# A nanobody against ApaG, swap by swap

An isoleucine on a loop of ApaG, a protein from Gammaproteobacteria, is the landmark of this site. Three tyrosines of the starting nanobody gather around it, while other binder residues spread over the neighbouring strands and loops. All structures and binding outcomes here come from computation, and none has been measured.

Target sequence: MNQVNKVDITVETQYLKNQIPGKDKYAFAYKISIHNNGQQSVQLLNRYWLITDGNGEKTEVQGAGVIGEQPHIQIGDSFQYTSGAVLDTPVGTMQGYYEMQREDGERFQAEINVFSLAVPNAVN

Starting nanobody: QLQLVESGGGLVQAGGSLRLSCTASGSTLQMGWFRQGPGKEREFVAYIFGFLDYTYYADSVKGRFTISRDNAKNTLYLQMNSLKSEDTAVYYCAAYDLPSDYVSVWGKGTRVTVSS

Structure prediction before any mutation:
Amino acid sequence: MNQVNKVDITVETQYLKNQIPGKDKYAFAYKISIHNNGQQSVQLLNRYWLITDGNGEKTEVQGAGVIGEQPHIQIGDSFQYTSGAVLDTPVGTMQGYYEMQREDGERFQAEINVFSLAVPNAVN
Amino acid sequence: QLQLVESGGGLVQAGGSLRLSCTASGSTLQMGWFRQGPGKEREFVAYIFGFLDYTYYADSVKGRFTISRDNAKNTLYLQMNSLKSEDTAVYYCAAYDLPSDYVSVWGKGTRVTVSS
């Protein structure tokens, strides 16, 4: 069943070896690509993240925009940005959503499917 | 507590260049520059993440401004070239919380005035 508000979100991740001080801290970059396949331009208003580390401990994050912007994404266009997360474990997950507003004023949530953050070759 | 101190602002003629600096009291992966012009809201200018030079610029400054950092000195820079009167503003250094993508620390600001 296809979505009326067609916003496609993809994520690429990278472990950032030796980019933060301290033992037992693991930094990851995540590059988000947001592609508007819908029928109206949209504006990204808010984001929500649920971050789960390898011990099952959860962190919730929410707020306005991303990286200090609330970008407008035209029909057929994409917006991309890279940000990061620091975990206490070598593996974990992220999931969440962006709250979008169509040019007609209606808001909807663009879900971000759960994705993994992992040190390469980490054992369970 | 992380602290940010900007410097390098001043008066410059249109078409000129200026380099802003921001010294951080500790390491952070995610930093940026914002500005507030007279009678305007604070707006995003440029962003840098990590040591891999993931950078992003507001459309109004693309090709004219360059964000960079010196990790040994915990210092963020903004090289501003081909300055226009519209660039007149107080410029703020910002550090973001991870994973929040939200500015958690602001500098005091440094004033840039571009004269004709």
């Amino acid at each position: 069943m296809n979505q009326v508000n067609k916003v496609d979100i993809t994520v690429e991740t990278q472990y950032l070896k030796n980019q933060i001080p301290g033992k037992d801290k693991y930094a990851f970059a995540y590059k988000i690509s947001i592609h508007n396949n819908g029928q109206q331009s949209v504006q990204l208003l808010n984001r929500y993240w649920l971050i789960t580390d390898g011990n099952g401990e959860k962190t919730e994050v929410q707020g306005a925009g991303v990286i200090g912007e609330q970008p407008h994404i035209q029909i057929g266009d994409s917006f991309q940005y890279t940000s990061g997360a620091v975990l206490d474990t070598p593996v974990g997950t992220m999931q969440g959503y962006y709250e979008m507003q169509r040019e007609d004023g209606e808001r909807f949530q663009a879900e971000i499917n759960v994705f993994s953050l992992a040190v390469p070759n980490a054992v369970n | 507590q992380l602290q940010l101190v900007e410097s390098g602002g001043g008066l410059v003629q249109a078409g000129g260049s200026l380099r802003l600096s921001c010294t951080a009291s500790g390491s952070t992966l995610q930093m940026g520059w914002f500005r507030q012009g007279p009678g305007k809201e604070r707006e995003f200018v440029a962003y840098i993440f990590g040591f891999l030079d993931y950078t992003y610029y507001a459309d109004s400054v693309k090709g004219r401004f360059t964000i960079s950092r010196d990790n040994a000195k915990n210092t963020l820079y903004l090289q501003m070239n081909s300055l226009k009167s519209e660039d007149t503003a107080v410029y703020y250094c910002a550090a973001y919380d991870l994973p929040s993508d939200y500015v958690s620390v602001w500098g005091k600001g440094t004033r840039v005035t571009v004269s004709s």

Numbering runs sequentially along each chain and follows no antibody scheme. Every swap is made in the binder, and each round is compared with the incumbent, the best design so far.

## Around the target's Ser83

Q: Is Q30A harmful or helpful to the complex with ApaG?

A: Helpful, by prediction. Gln30, in the binder's first variable loop, hydrogen-bonds to target Ser83, whereas alanine makes no lasting contact. Binder Leu29 also lets go of target Gln19. Lost contacts do not explain a gain, though burying a flexible polar side chain may cost more than its hydrogen bond repays. Q30A is carried forward.

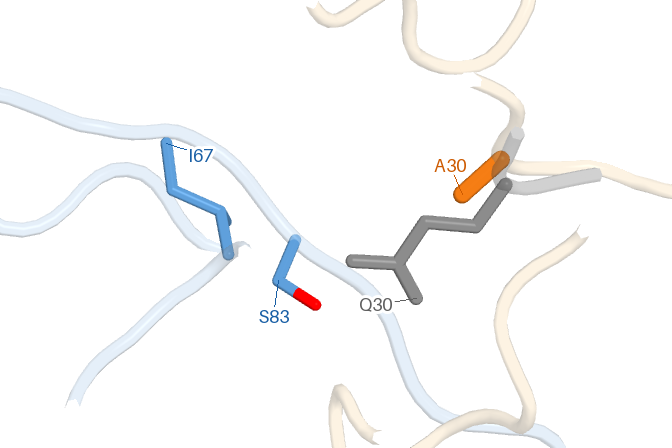
Q30A beside target Ile67 and Ser83, with the old side chain gray, the new one orange and target residues blue. Dashes in these pictures mark polar contacts in a single prediction; the text counts only contacts that most of the models share.

Q: I only have budget for variants predicted to improve binding. Does D101P qualify?

A: It doesn't; predicted binding goes down sharply. Asp101, in the binder's third variable loop, hydrogen-bonds to target Ser83. With proline, the nanobody cannot be placed reliably. Proline removes both the carboxylate and the backbone NH and restricts the loop's shape, any of which could matter.

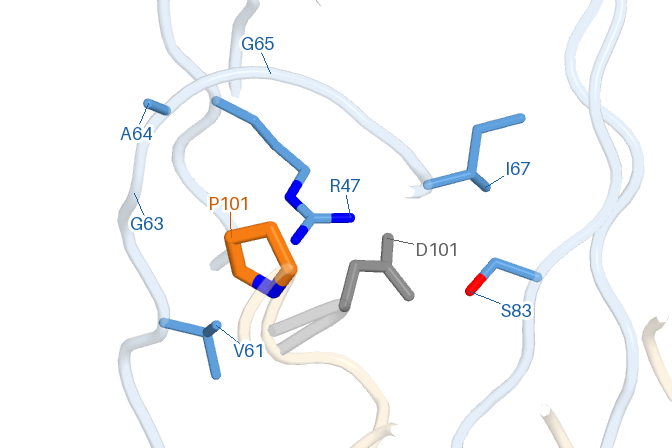
D101P with target Arg47, Val61, Ile67 and Ser83.

Q: Would you tell me whether F49L+D101K binds more tightly or more loosely than the incumbent?

A: Far more loosely, according to the prediction. Binder Phe49 covers target Leu16, Ala29 and the strand from Thr82 to Gly84. Leucine shrinks that cover, while lysine reverses the charge at binder position 101. No dependable complex emerges, and the blame cannot be divided between the swaps.

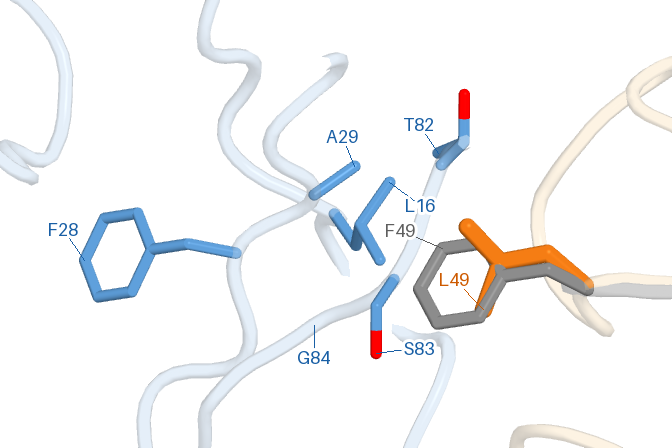
F49L laid onto the earlier design's pose, with target Leu16, Ala29, Thr82 and Ser83.

Q: Is it true that D101Y would leave binding unaffected?

A: No, computed binding drops steeply. A large neutral ring replaces the small acid that bonds to target Ser83, and the variant has no trustworthy bound arrangement. Crowding or the loss of charge may be responsible.

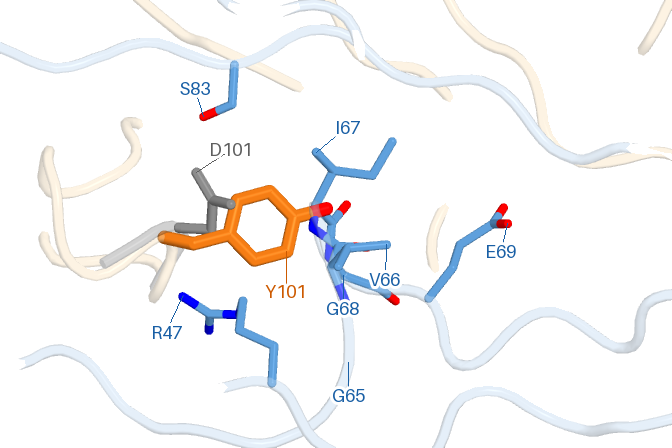
D101Y laid onto the earlier design's pose, with target Arg47, Ile67 and Ser83.

## Across the face of the strands

Q: Does P99K help or harm the complex?

A: It harms the modelled complex. Binder Pro99 nestles against target Ile51 and Ala85, but lysine only grazes target Ile51, Thr59, Val61 and Val86. Binder Asp101 gains contact with target Arg47, including a backbone hydrogen bond, without making up the loss. This largely nonpolar patch probably suits a compact ring better than a long charged chain.

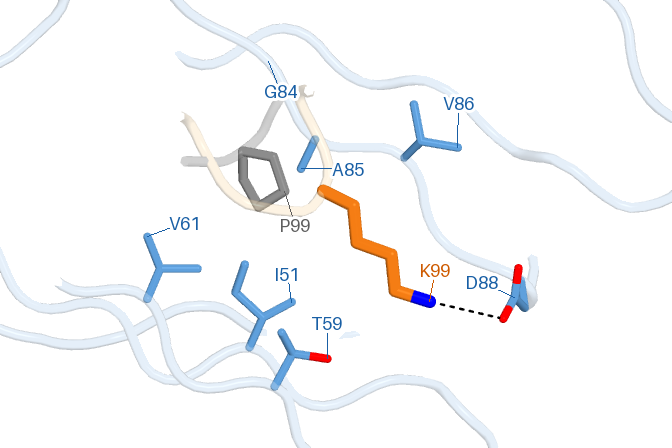
P99K among target Ile51, Thr59, Val61, Ala85 and Val86.

Q: If I can afford only predicted improvements, does F49M qualify?

A: It doesn't; predicted binding is flat. Methionine keeps the phenylalanine's contacts with target Ala29, Thr82 and Ser83 but gives up Leu16 and Gly84, while binder Asp101 gains contact with target Ile67. A flexible hydrophobic chain seems able to stand in for the ring. The incumbent keeps Phe49.

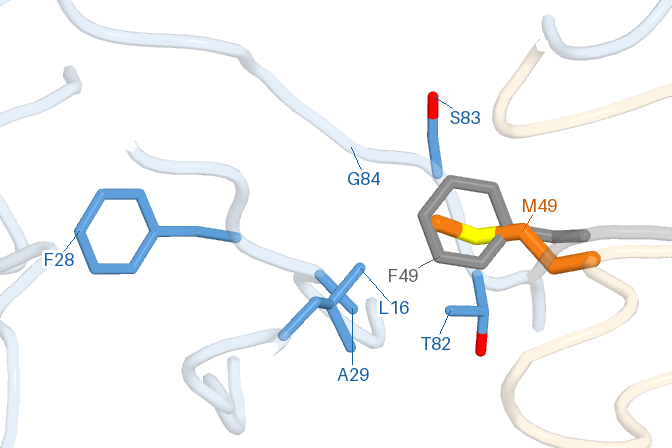
F49M with target Leu16, Ala29, Thr82, Ser83 and Gly84.

Q: Could you say whether L29V+D101E holds ApaG more tightly or more loosely than the incumbent?

A: More loosely, in the model. Valine touches target Ile20 just as leucine does. Glutamate keeps the hydrogen bond to target Ser83, adding a salt bridge to target Arg47 and a bond to the backbone of target Ile67. Binder Tyr47 also settles against target Thr82, and binder Tyr56 bonds to target Glu69. These richer contacts do not explain the decline, and neither swap is tested alone.

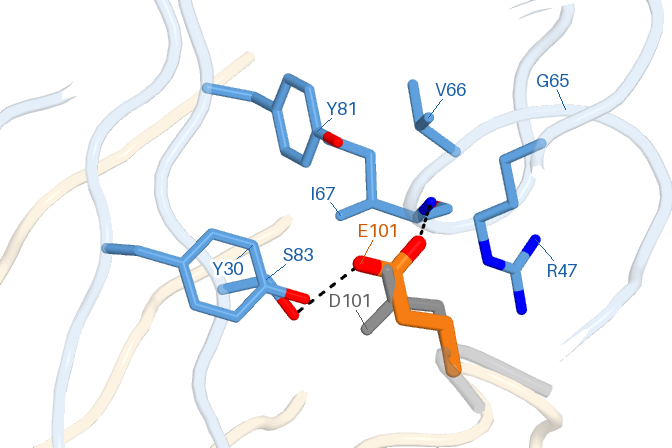
D101E with target Tyr30, Arg47, Ile67 and Ser83.

## The Ile67 loop and its neighbouring strand

Q: Is it true that Y47L+F51Y would make no difference to binding?

A: No, expected binding falls a long way. Tyr47, in the binder's framework, leans on target Ile67 and hydrogen-bonds to the backbone of target Thr82. Leucine keeps only the first contact. At binder position 51, either ring rests on target Gln19. Binder Phe34 also loses target Gly68, and binder Tyr96 loses its bond to the target's Ile67 backbone, suggesting a wider loosening around this loop.

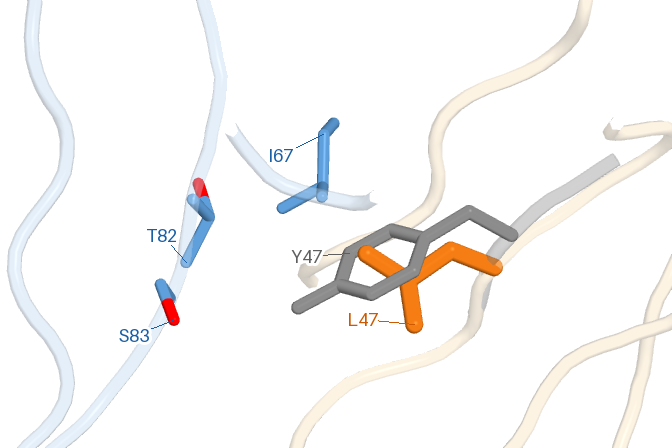
Y47L with target Ile67, Thr82 and Ser83.

Q: Is Y47F+F49L harmful or helpful to the complex?

A: Neither; the prediction is roughly neutral. Binder Phe47 lacks the hydroxyl that bonds to target Thr82 but lies against target Ile67 and Ser83. Binder Leu49 keeps all the old ring's partners except Thr82. New hydrogen bonds join the binder's Phe51 backbone to target Gln19 and binder Tyr56 to target Glu69, and binder Tyr54 meets target Leu16. These gains may offset the losses. The incumbent stays.

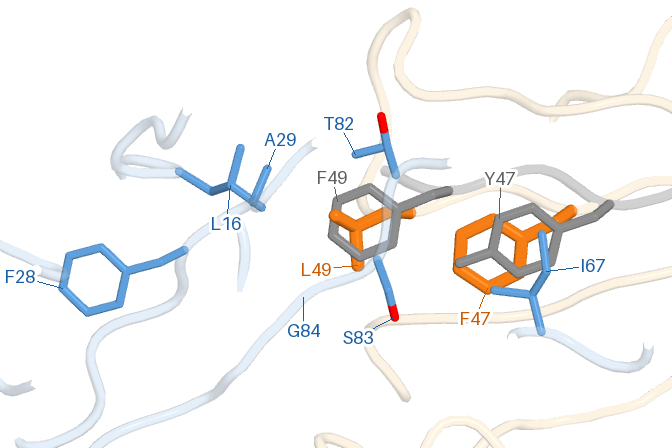
Y47F+F49L with target Leu16, Ala29, Ile67 and Ser83.

## The Gln19 loop and the Ile51 patch

Q: My budget covers only expected gains in binding. Does S27Y make the cut?

A: It doesn't; computed binding stays about level. Binder Ser27 has no steady partner, while tyrosine reaches target Ile20 and Pro21 and bonds to the backbone of target Gln19. Contacts on this loop may repay only the cost of holding the larger side chain still.

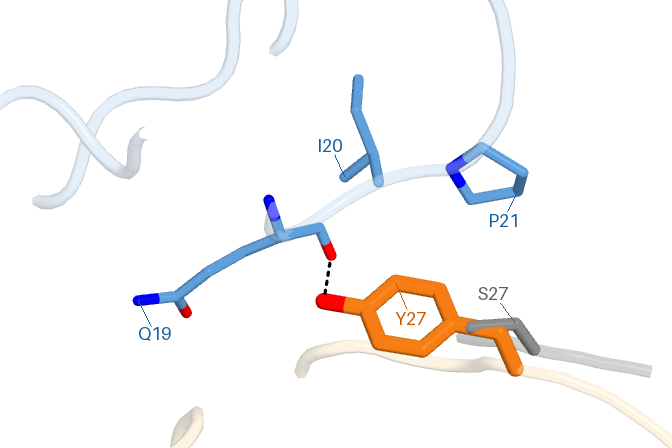
S27Y with target Gln19, Ile20 and Pro21.

Q: Would P99W bind more tightly or more loosely than the incumbent?

A: Much more loosely, by prediction. The nanobody adopts a different pose, with tryptophan against target Gln14, Leu16 and Ala29, away from proline's partners Ile51 and Ala85. The bulky ring probably cannot fit the original spot, or the binder's loop needs proline to hold its shape.

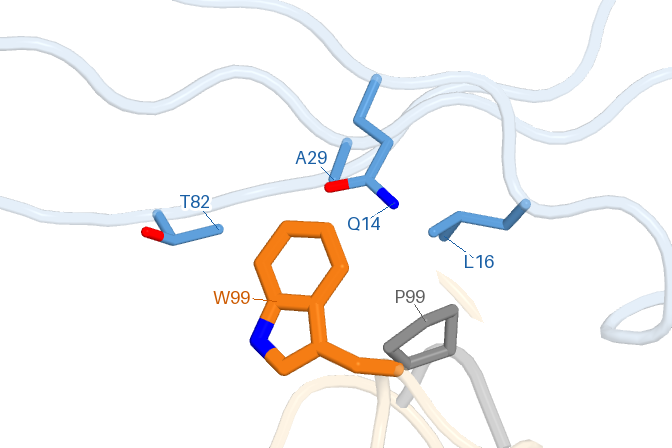
P99W with target Gln14, Leu16, Ala29 and Thr82, the old binder laid onto the variant's pose.

## The centre of the site and its flanks

Q: Is it true that Y56W+D101W would leave binding as it is?

A: No, predicted binding drops heavily. In the incumbent, binder Tyr56 touches target Ile67, Gln80 and Tyr81 and bonds to the Tyr81 backbone, while binder Asp101 bonds to target Ser83. The double tryptophan variant finds no reliable placement. This resembles D101Y, though Y56W may contribute too.

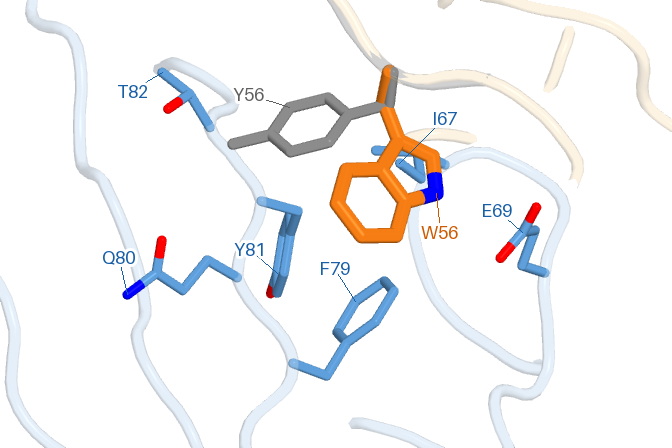
Y56W laid onto the earlier design's pose, with target Ile67, Glu69, Gln80 and Tyr81.

Q: Does L29P+Y47S harm or help the complex?

A: It harms the computed complex greatly. Binder Leu29 normally meets target Ile20, and binder Tyr47 spans target Ile67 and Thr82. The variant's position is too uncertain to read contacts from. Proline may distort the first variable loop and serine removes a broad ring, but their effects cannot be separated.

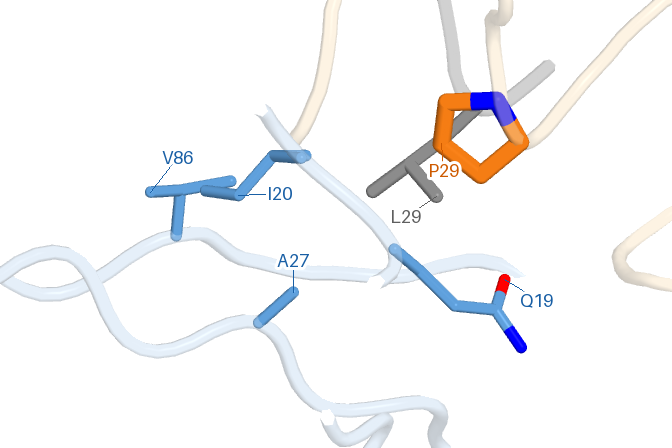
L29P with target Gln19, Ile20, Ala27 and Val86.

Q: I can fund only variants modelled to bind better. Does P99L+D101W qualify?

A: It doesn't; modelled binding plunges. The binder gives up both the proline on target Ile51 and Ala85 and the aspartate bonded to target Ser83, and no convincing complex forms. Two larger side chains may overfill this region, but leucine's own effect remains unknown.

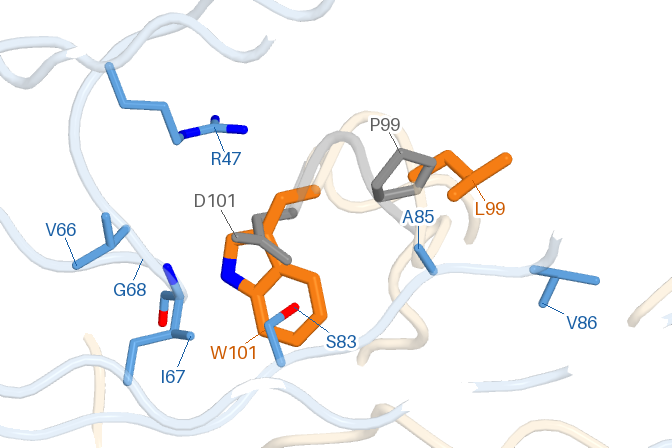
P99L+D101W laid onto the earlier design's pose, with target Arg47, Ile67, Ser83 and Ala85.

Q: Could you tell me whether Y56M binds more tightly or more loosely than the incumbent?

A: Neither; it is predicted to bind about as well. Methionine stays on target Ile67 but trades target Gln80 and Tyr81, backbone bond included, for Glu69 and Phe79. Binder Tyr54 gains a bond to the target's Gln80 backbone, and binder Asp101 touches target Ile67. This flank appears adaptable. The incumbent keeps Tyr56.

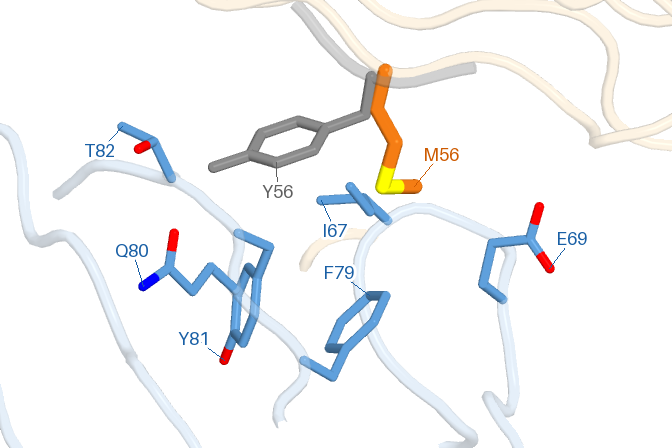
Y56M with target Ile67, Glu69, Phe79, Gln80 and Tyr81.

Q: Is it true that Y47F alone would leave binding unaffected?

A: No, computed binding falls sharply. Phenylalanine still rests on target Ile67 but cannot bond to the backbone of target Thr82. The extra contacts seen with Y47F+F49L do not appear, which suggests that the hydroxyl matters unless neighbouring changes compensate.

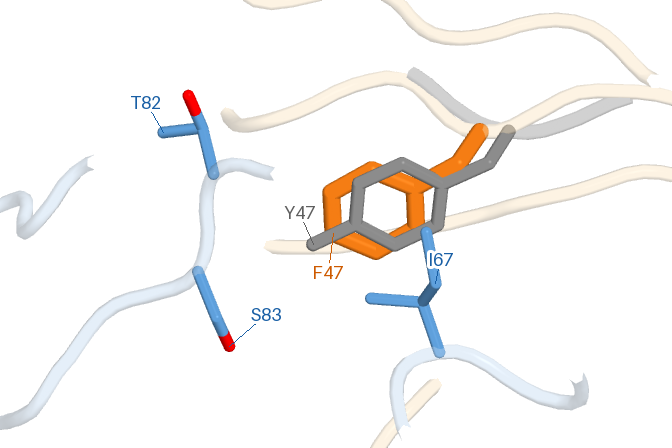
Y47F with target Ile67, Thr82 and Ser83.

## Around the target's Arg47 and Leu16

Q: Is L52Q+Y102D harmful or helpful to the complex?

A: Helpful, in the model. Binder Tyr102 touches target Gly63 and bonds to the target's Gln62 backbone, whereas aspartate forms a salt bridge with target Arg47. Binder Leu52 has no regular partner, and glutamine only brushes target Gln14. Target Gln19 also regains binder Leu29 and bonds to the binder's Phe51 backbone. Charge pairing is a plausible source of the gain, but neither swap is isolated. Both are carried forward.

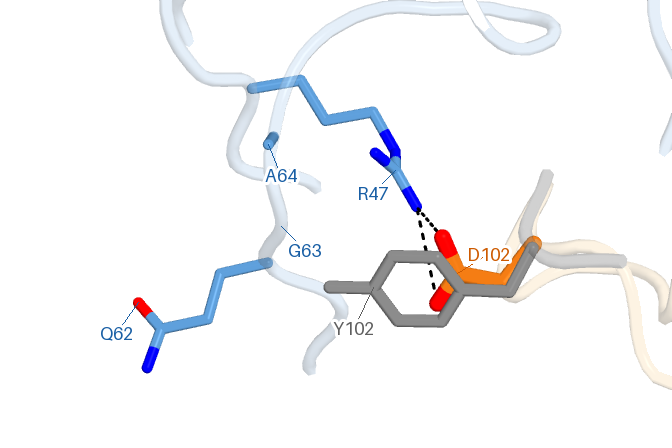
Y102D with target Arg47, Gln62 and Gly63.

Q: With a budget only for predicted gains, does F49M+S100Q qualify?

A: It qualifies; predicted binding goes up. Methionine keeps target Leu16, Ala29 and Ser83 while releasing Thr82 and Gly84. Glutamine bonds to target Arg47 through its own backbone, just as serine does. Binder Phe44 gains target Gly68, binder Tyr54 gains target Ala29, and binder Gln52 bonds to target Gln19 as binder Leu29 leaves it. F49M alone is neutral in an earlier incumbent, so the gain may come from S100Q, the pairing or the changed background. Both swaps are kept.

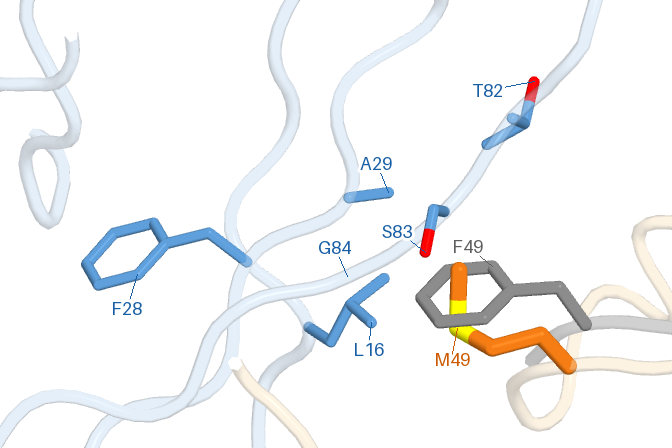
F49M with target Leu16, Ala29, Thr82, Ser83 and Gly84.

Q: Would D101M bind more tightly or more loosely than this incumbent?

A: More loosely, by prediction. Binder Asp101 hydrogen-bonds to target Ser83 and, through its backbone, to target Arg47. Methionine loses both bonds and lies against target Ile67 and Ser83. Binder Pro99 and Gln100 gain target Val61, while binder Phe44 loses target Gly68. Nonpolar contact seems a poor substitute for the short acid, so Asp101 stays.

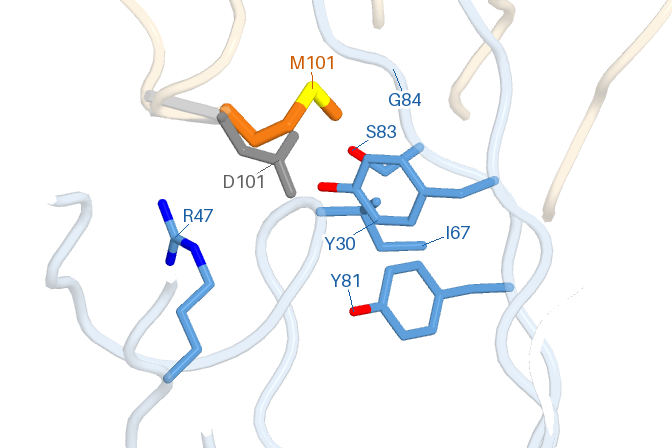
D101M with target Arg47, Ile67 and Ser83.

## The whole interface

The best design overall carries Q30A+F49M+L52Q+S100Q+Y102D and is predicted to bind far better than the start, with a confidently modelled interface.

Final nanobody: QLQLVESGGGLVQAGGSLRLSCTASGSTLAMGWFRQGPGKEREFVAYIMGFQDYTYYADSVKGRFTISRDNAKNTLYLQMNSLKSEDTAVYYCAAYDLPQDDVSVWGKGTRVTVSS

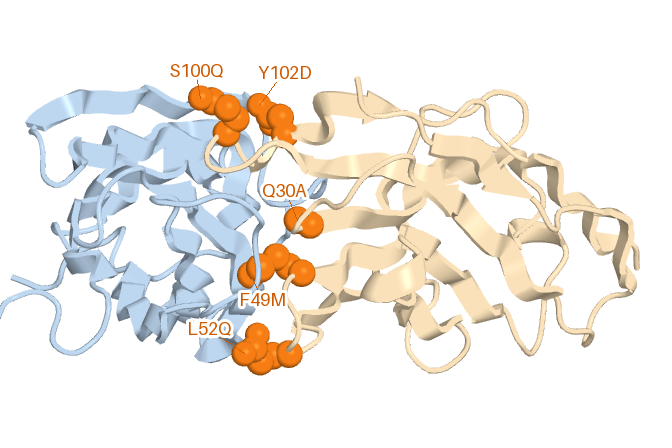
The final complex, with ApaG pale blue, the nanobody pale orange and the side chains that differ from the start as orange spheres.

The predictions favor a binder that surrounds the target's Ile67 loop with aromatic rings, here Phe34, Phe44, Tyr47, Tyr56 and Tyr96. Binder position 47 does best keeping its tyrosine hydroxyl, whose loss is tolerated only alongside F49L, whereas position 56 also accepts methionine. Binder position 49 suits a hydrophobic side chain such as methionine or phenylalanine over target Leu16 and Ala29, and position 30 prefers alanine to glutamine.

In the binder's third variable loop, the predictions favor proline at 99 against target Ile51 and Ala85, and aspartate at 101 beside target Ser83. Binder Asp102, paired with target Arg47, and glutamines at 52 and 100 belong to favorable combinations, though none is tested alone.

They argue against long or bulky side chains at binder position 99 and against replacing Asp101: every variant that does so fares worse, even the one carrying glutamate. Added contacts alone, as with S27Y, are no assurance of better predicted binding.